Engineer: The target is a PqqA binding protein: MNTAAAPAARRRMRVSEASVPTLARGAKLRFDETRQRWVLLVPERVMAPDEIAVEILQLCDGKRTVADVIDLLVEKYTAPREEIGADVIAMLQDLAESGFLVEAKS

The starting design is a 93-residue minibinder: NYRSDEEWLELYIELNAKDVPEDLKEEVLKAGREFLEAAKGDKKLISKLFEMIMEYIDEGKVEELIEKLKKGRKIIEEEGFEEAAEELEEEEQ

Modelled complex:
Amino acid sequence: MNTAAAPAARRRMRVSEASVPTLARGAKLRFDETRQRWVLLVPERVMAPDEIAVEILQLCDGKRTVADVIDLLVEKYTAPREEIGADVIAMLQDLAESGFLVEAKS
Amino acid sequence: NYRSDEEWLELYIELNAKDVPEDLKEEVLKAGREFLEAAKGDKKLISKLFEMIMEYIDEGKVEELIEKLKKGRKIIEEEGFEEAAEELEEEEQ
Repeated sequence: MNTAAAPAARRRMRVSEASVPTLARGAKLRFDETRQRWVLLVPERVMAPDEIAVEILQLCDGKRTVADVIDLLVEKYTAPREEIGADVIAMLQDLAESGFLVEAKS
Repeated sequence: NYRSDEEWLELYIELNAKDVPEDLKEEVLKAGREFLEAAKGDKKLISKLFEMIMEYIDEGKVEELIEKLKKGRKIIEEEGFEEAAEELEEEEQ
């Protein structure tokens, strides 16, 4: 097969506040009991997200919108929504571009 | 931090298989090591190995994982890397 005849390319999720994100099937958030830290496992590497990134990913359950995630963080941390929202969207967009975050079905 | 593929295999099993009986974890480890040896550093096959570990264990399909790893190794040895990669991809469809 040649690349000119490839089927419609799988679109990378474009993250907005309306998006309903979840980790891709090949990405798992796990707690490493031996090292007492969270890790994000993907097929090619192990990543160590910081505490805020872990909290964001735990809220990305395929049922909440990004707006809901932002609102929950704003309530908890009392930081400016504009700052929290920008950081959340940027982090989630980076994961989506890497193929580790997807739009939940339906 | 640098890790060998075998060290990563052990870590992935440790982190995903907390509720799996020890004898089955040992079988996954053995089948996984044999798969890694046959794959000879091929990145696509190694990536597929870790993907299968995470997905099958999360779905409670540990015995199916063991069987799939054994089949994959045999295909690598008998038919080569490209054929094994294609076979493992097709079963996901």

Where do they meet?

Analyst: On the target's strands and loops between R25 and V46. Binder helices 1 and 3 cover a nonpolar patch formed by target L41, V42, P43 and V46, while acidic side chains on helix 3 pair with target R25, K28 and R30. All structures and binding effects here are computed, so experiments might show something different. Each trial builds on the best design so far, called the parent.

Engineer: Does R3I+E14K+I46M+E55D compromise binding relative to the starting design?

Analyst: Yes, it is predicted to, and no reliable pose emerges. Binder R3 and E14 sit near like charges, target R35 and D32, but E14 also hydrogen-bonds to target T34, and binder E55 pairs with target R25. Disturbing those bonds may outweigh any relief from repulsion.

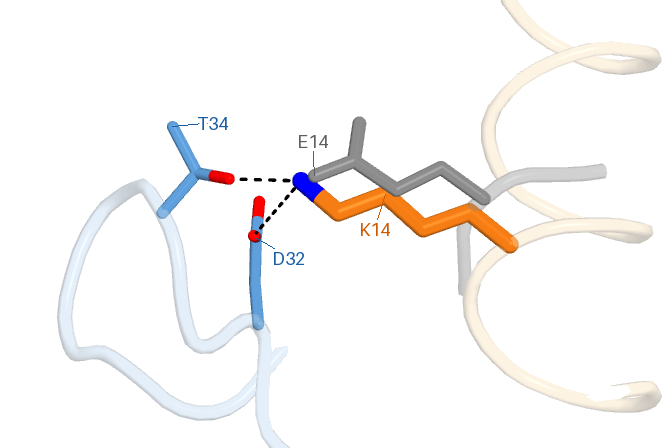
Binder E14K beside target D32 and T34, with the old side chain gray, the new one orange and target residues blue. Only one of the repeated predictions is pictured each time, with dashes for its possible hydrogen bonds; the text follows the consensus of the predictions, so the two can differ.

Engineer: After L11F+E51D+D58A, does the binder bind more or less avidly?

Analyst: Less avidly, the predictions suggest, with its placement uncertain. Alanine cannot keep binder D58's salt bridges to target K28 and R30, and aspartate shortens the side chain resting on target P43. No single replacement can be blamed.

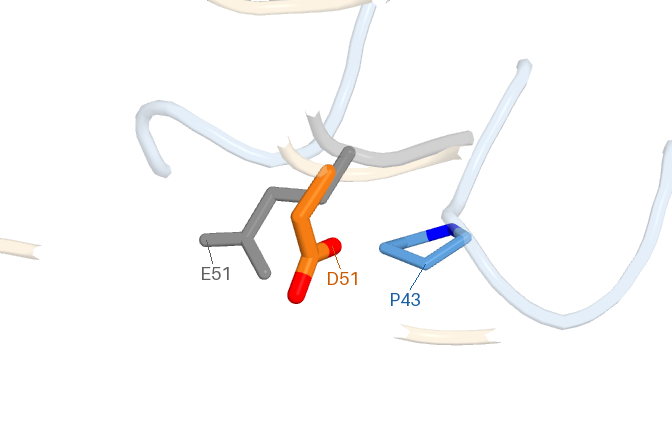
Binder E51D near target P43, with the variant laid onto the parent's pose.

Engineer: True or false: Y12F+S47T+E51D+E59D would outperform the parent.

Analyst: False, it is expected to underperform. The new contacts are unresolved, but binder Y12 loses its hydroxyl, and shorter acids may struggle to reach target P43 and R25.

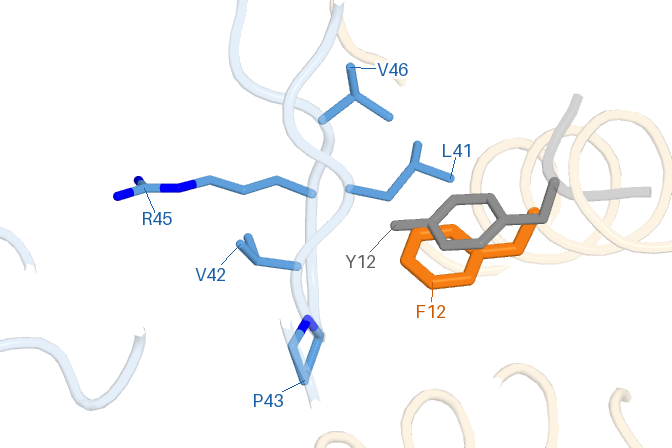
Binder Y12F among target L41, V42, P43, R45 and V46.

Engineer: Does W8Q+N16Q+E59Q weaken binding?

Analyst: Yes, in the predictions, which settle on no pose. Binder W8 has no stable contact in the parent, whereas N16 hydrogen-bonds to target R30 and E59 pairs with target R25. Lengthening the amide or neutralizing the acid could each cost something.

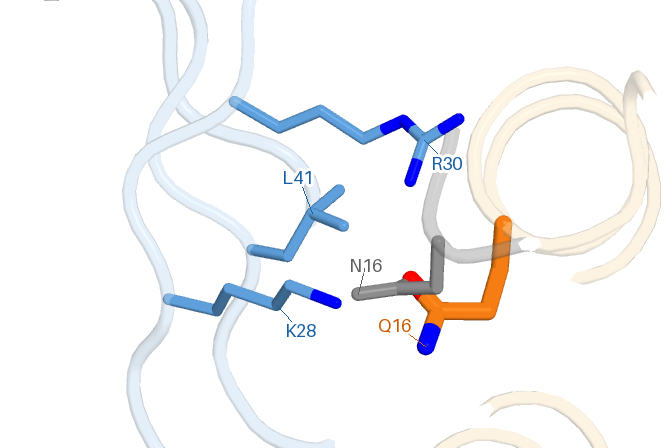
Binder N16Q near target K28, R30 and L41.

Engineer: How's binding affected by M54R?

Analyst: Negatively, as modelled. Binder M54 nestles against target K28, L41, V42 and P43. Arginine cannot be placed reliably, but it would bring positive charge into a largely nonpolar spot beside a lysine, a likely mismatch.

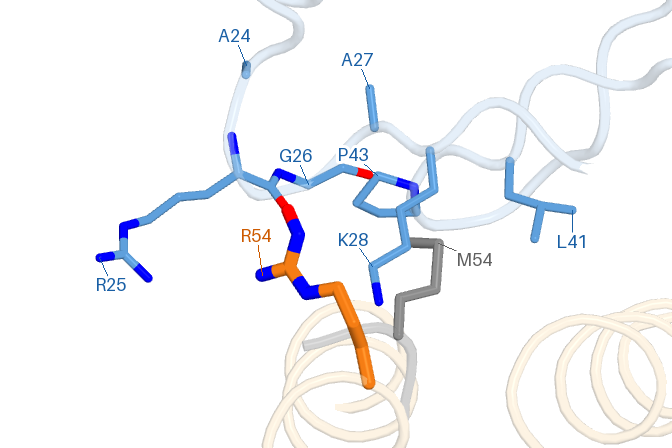
Binder M54R with target A24 through K28, L41 and P43.

Engineer: Predict the consequence of Y12F alone for target engagement.

Analyst: Probably weaker engagement, with no dependable pose predicted. Binder Y12 lies against target L41, V42 and V46 and hydrogen-bonds to the backbone of V42 and R45. Phenylalanine keeps the ring, so the hydroxyl appears to be an anchor.

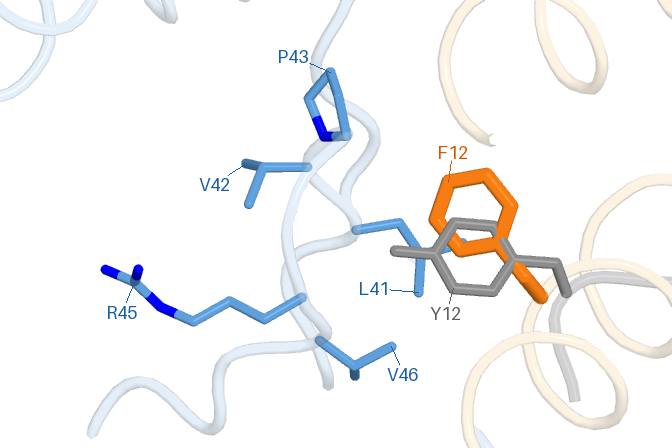
Binder Y12F with target L41, V42, P43, R45 and V46.

Engineer: Does D58W compromise binding relative to the parent?

Analyst: Yes, predicted binding suffers, and the docking becomes uncertain. Binder D58 bridges two positive charges, target K28 and R30. A bulky neutral ring cannot form those salt bridges, which plausibly explains the loss.

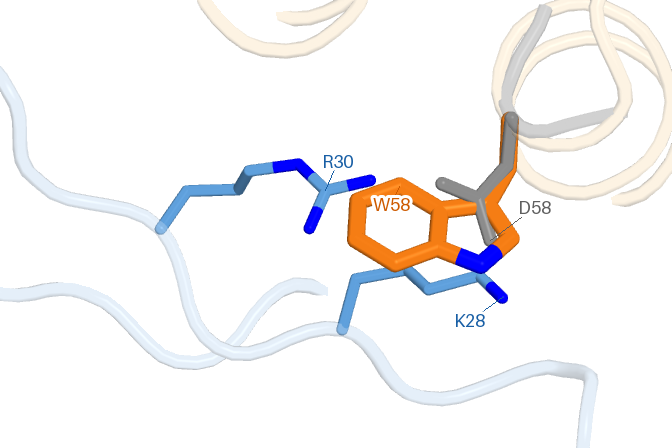
Binder D58W near target K28 and R30, overlaid on the parent's pose.

Engineer: After R3E+M54W+D58W, is binding more or less avid?

Analyst: Less avid, by prediction, without a trustworthy pose. Glutamate at binder position 3 could complement target R35, but the set includes the already unfavorable D58W, and tryptophan may crowd the space binder M54 fills.

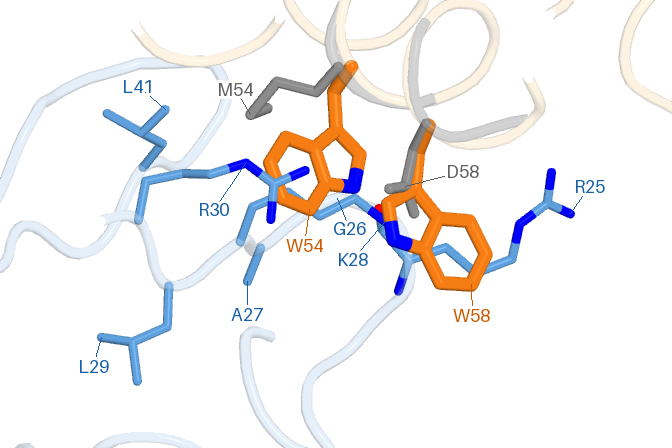
Binder M54W+D58W near target R25 through R30 and L41, overlaid on the parent's pose.

Engineer: True or false: E59Q alone would outperform the parent.

Analyst: False, it is predicted to underperform, and its placement is unclear. Glutamine is about the same size as glutamate but neutral, suggesting that the salt bridge to target R25 matters in this parent.

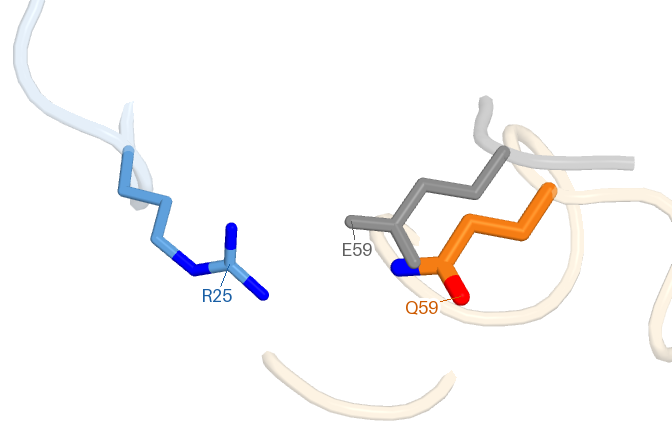
Binder E59Q beside target R25.

Engineer: Does R3Q+K18I+E51R+E59D weaken binding?

Analyst: Yes, computed binding weakens, leaving no clear pose. Binder K18's hydrogen bond to the backbone of target F31 is at risk, as are E51's contact with target P43 and E59's pairing with target R25. Their shares cannot be separated.

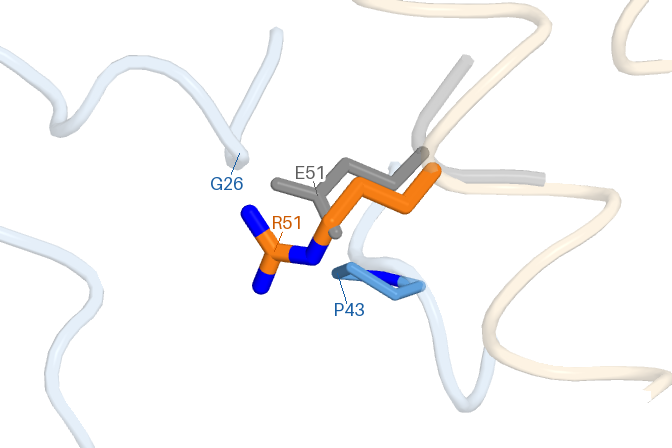
Binder E51R near target G26 and P43.

Engineer: How's binding affected by L11Y?

Analyst: Positively, by a large predicted margin, so this becomes the parent. Binder L11, on helix 1, only grazes target D32, R35 and V46. Tyrosine presses against D32 and V46 and hydrogen-bonds to D32. Its ring and polar tip apparently suit this border between nonpolar and charged surface.

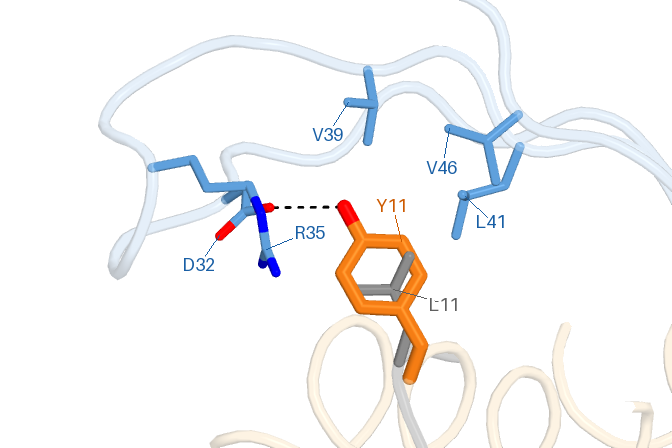
Binder L11Y among target D32, R35, V39, L41 and V46.

Engineer: Predict the consequence of K18E for target engagement.

Analyst: Much weaker engagement is expected, with no settled pose. Binder K18 reaches from a loop to the backbone of target F31. Glutamate's side chain cannot donate that hydrogen bond, and nearby target D32 and E33 may repel it.

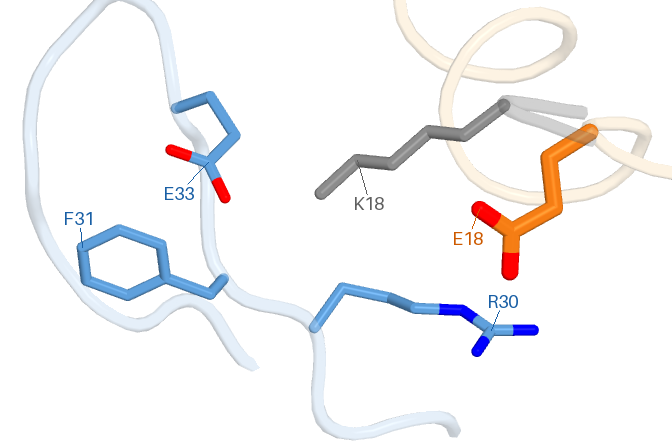
Binder K18E near target R30, F31 and E33.

Engineer: Does W8F+L15V+K43S+E55M compromise binding relative to the parent?

Analyst: Yes, severely, in the predictions. Binder V15 still touches target R30, D32 and L41, and F8 spreads onto target E44 and R45. However, binder M55 meets target R25 without the former salt bridge. Elsewhere, binder Y12 loses its contact with target V46 and its bond to R45's backbone, and binder N16 loses its bond to target R30. The added packing seemingly cannot repay those losses.

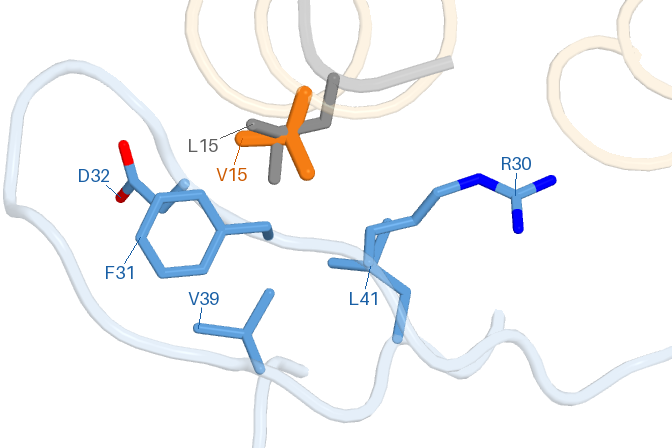
Binder L15V among target R30, F31, D32, V39 and L41.

Engineer: After Y11R+L15H+E51M, does the binder hold on more or less avidly?

Analyst: Far less avidly, as modelled, and its new contacts are unknown. It gives up binder Y11's ring and puts polar histidine where L15 lies against target R30, D32 and L41. Either could be responsible, and E51M's effect is hidden.

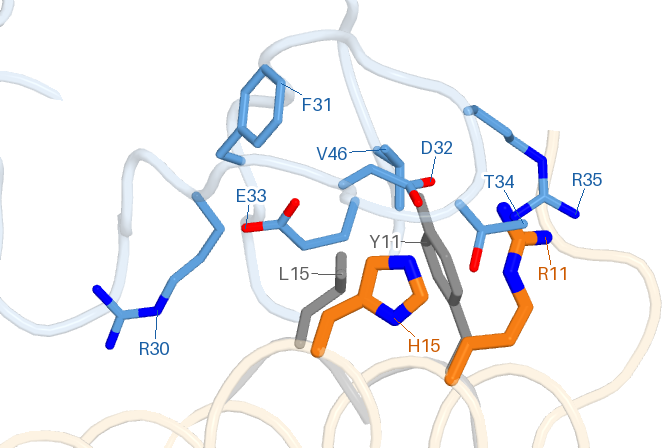
Binder Y11R+L15H near target R30 through R35 and V46, overlaid on the parent's pose.

Engineer: True or false: F50V would outperform the parent.

Analyst: False, it is predicted to fall far short, with no reliable placement. Binder F50 rests on target P43 from helix 3. Valine may be too short to reach, and its branching is less suited to a helix.

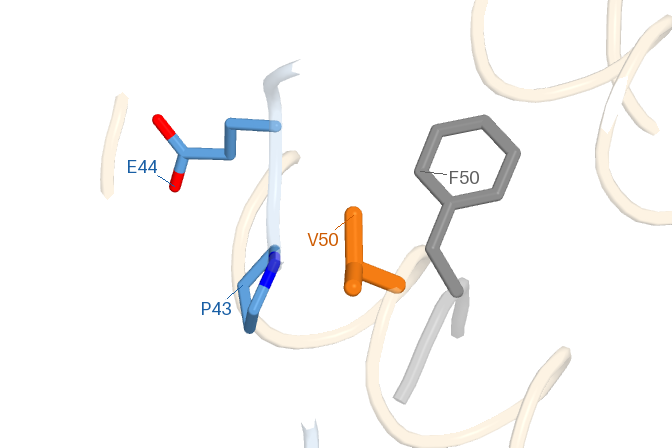
Binder F50V beside target P43 and E44.

Engineer: Does W8L+K44R+E51M+E92L weaken binding?

Analyst: No, it strengthens predicted binding, and all four replacements enter the parent. Binder position 8 shifts from target V46 to E44, and position 51 from target P43 to G26. Binder L92 now brushes target R25, while position 44 still has no stable partner. Binder E14 also gains a salt bridge to target R35, and binder I46 and F50 settle against target E44. The benefit may come from this wider adjustment.

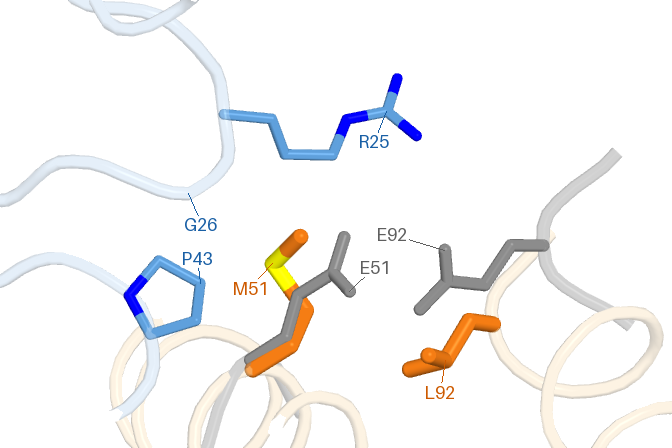
Binder E51M+E92L near target R25, G26 and P43.

Engineer: How's binding affected by E37K+K43R+F50M?

Analyst: Positively, the predictions say, and all three carry forward. Binder K37 and R43 make no lasting contact. Position 50 moves from target E44 to P43, which binder M51 now touches too. Binder E55 gains a hydrogen bond to target G26's backbone, while binder I46 leaves target E44. Methionine may offer reach that valine lacks, though this trial doesn't isolate it.

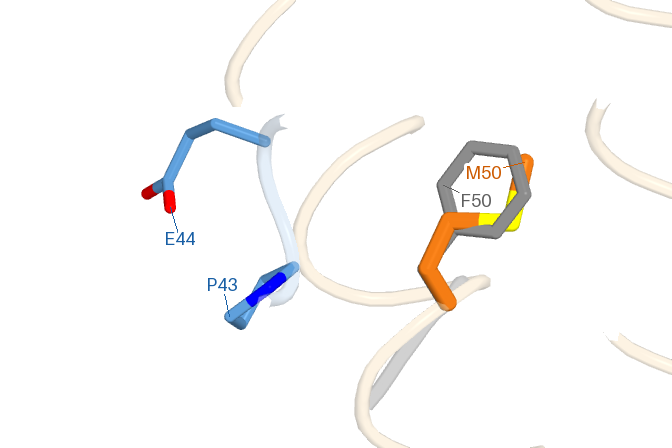
Binder F50M beside target P43 and E44.

Engineer: Predict the consequence of N1S for target engagement.

Analyst: Essentially no change is predicted, so the parent stays. Binder N1 only skims target R37, and serine has no persistent contact, so there is probably little to lose.

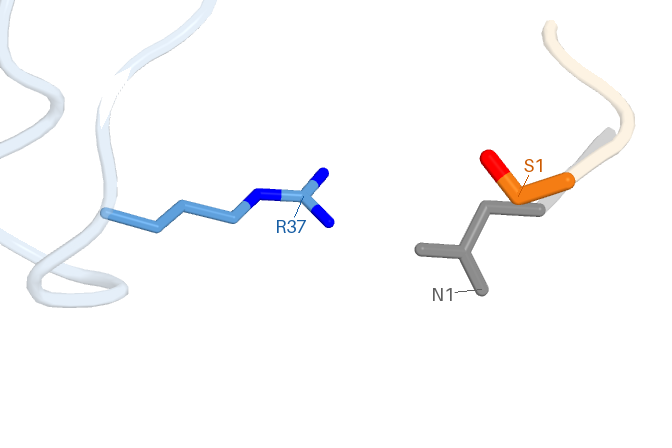
Binder N1S near target R37.

Engineer: Which design is best overall?

Analyst: The one carrying W8L+L11Y+E37K+K43R+K44R+F50M+E51M+E92L, with a confidently modelled interface and far better predicted binding than the start: NYRSDEELLEYYIELNAKDVPEDLKEEVLKAGREFLKAAKGDRRLISKLMMMIMEYIDEGKVEELIEKLKKGRKIIEEEGFEEAAEELEEELQ

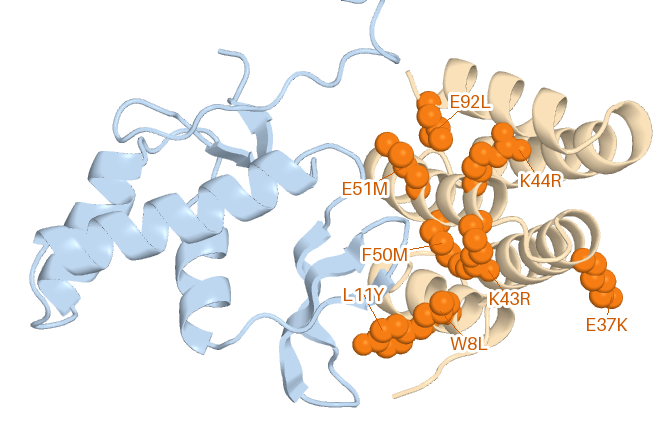
The final complex, with the target pale blue, the binder pale orange and side chains that differ from the start as orange spheres.

Engineer: What does this target want from a binder?

Analyst: The predictions favor tyrosines at binder positions 11 and 12, combining packing with hydrogen bonds to target D32 and the backbone of V42 and R45. Nearby, the best design keeps nonpolar L15, with N16 and K18 bonding to target R30 and F31's backbone.

On helix 3, they favor long nonpolar side chains around target P43, here binder M50, M51 and M54, and acids at 55 and 58 facing target R25, K28 and R30. Support for L15, N16, M50, M51 and E55 comes only from contacts and combined replacements. Binder E59's charge appears useful initially, although in the final complex target R25 bonds to binder E55 and, through a backbone hydrogen bond, L92.

They argue against removing binder Y12's hydroxyl, reversing K18's charge, shrinking position 50 to valine, putting arginine at 54, or trading the salt-bridging acids for neutral side chains.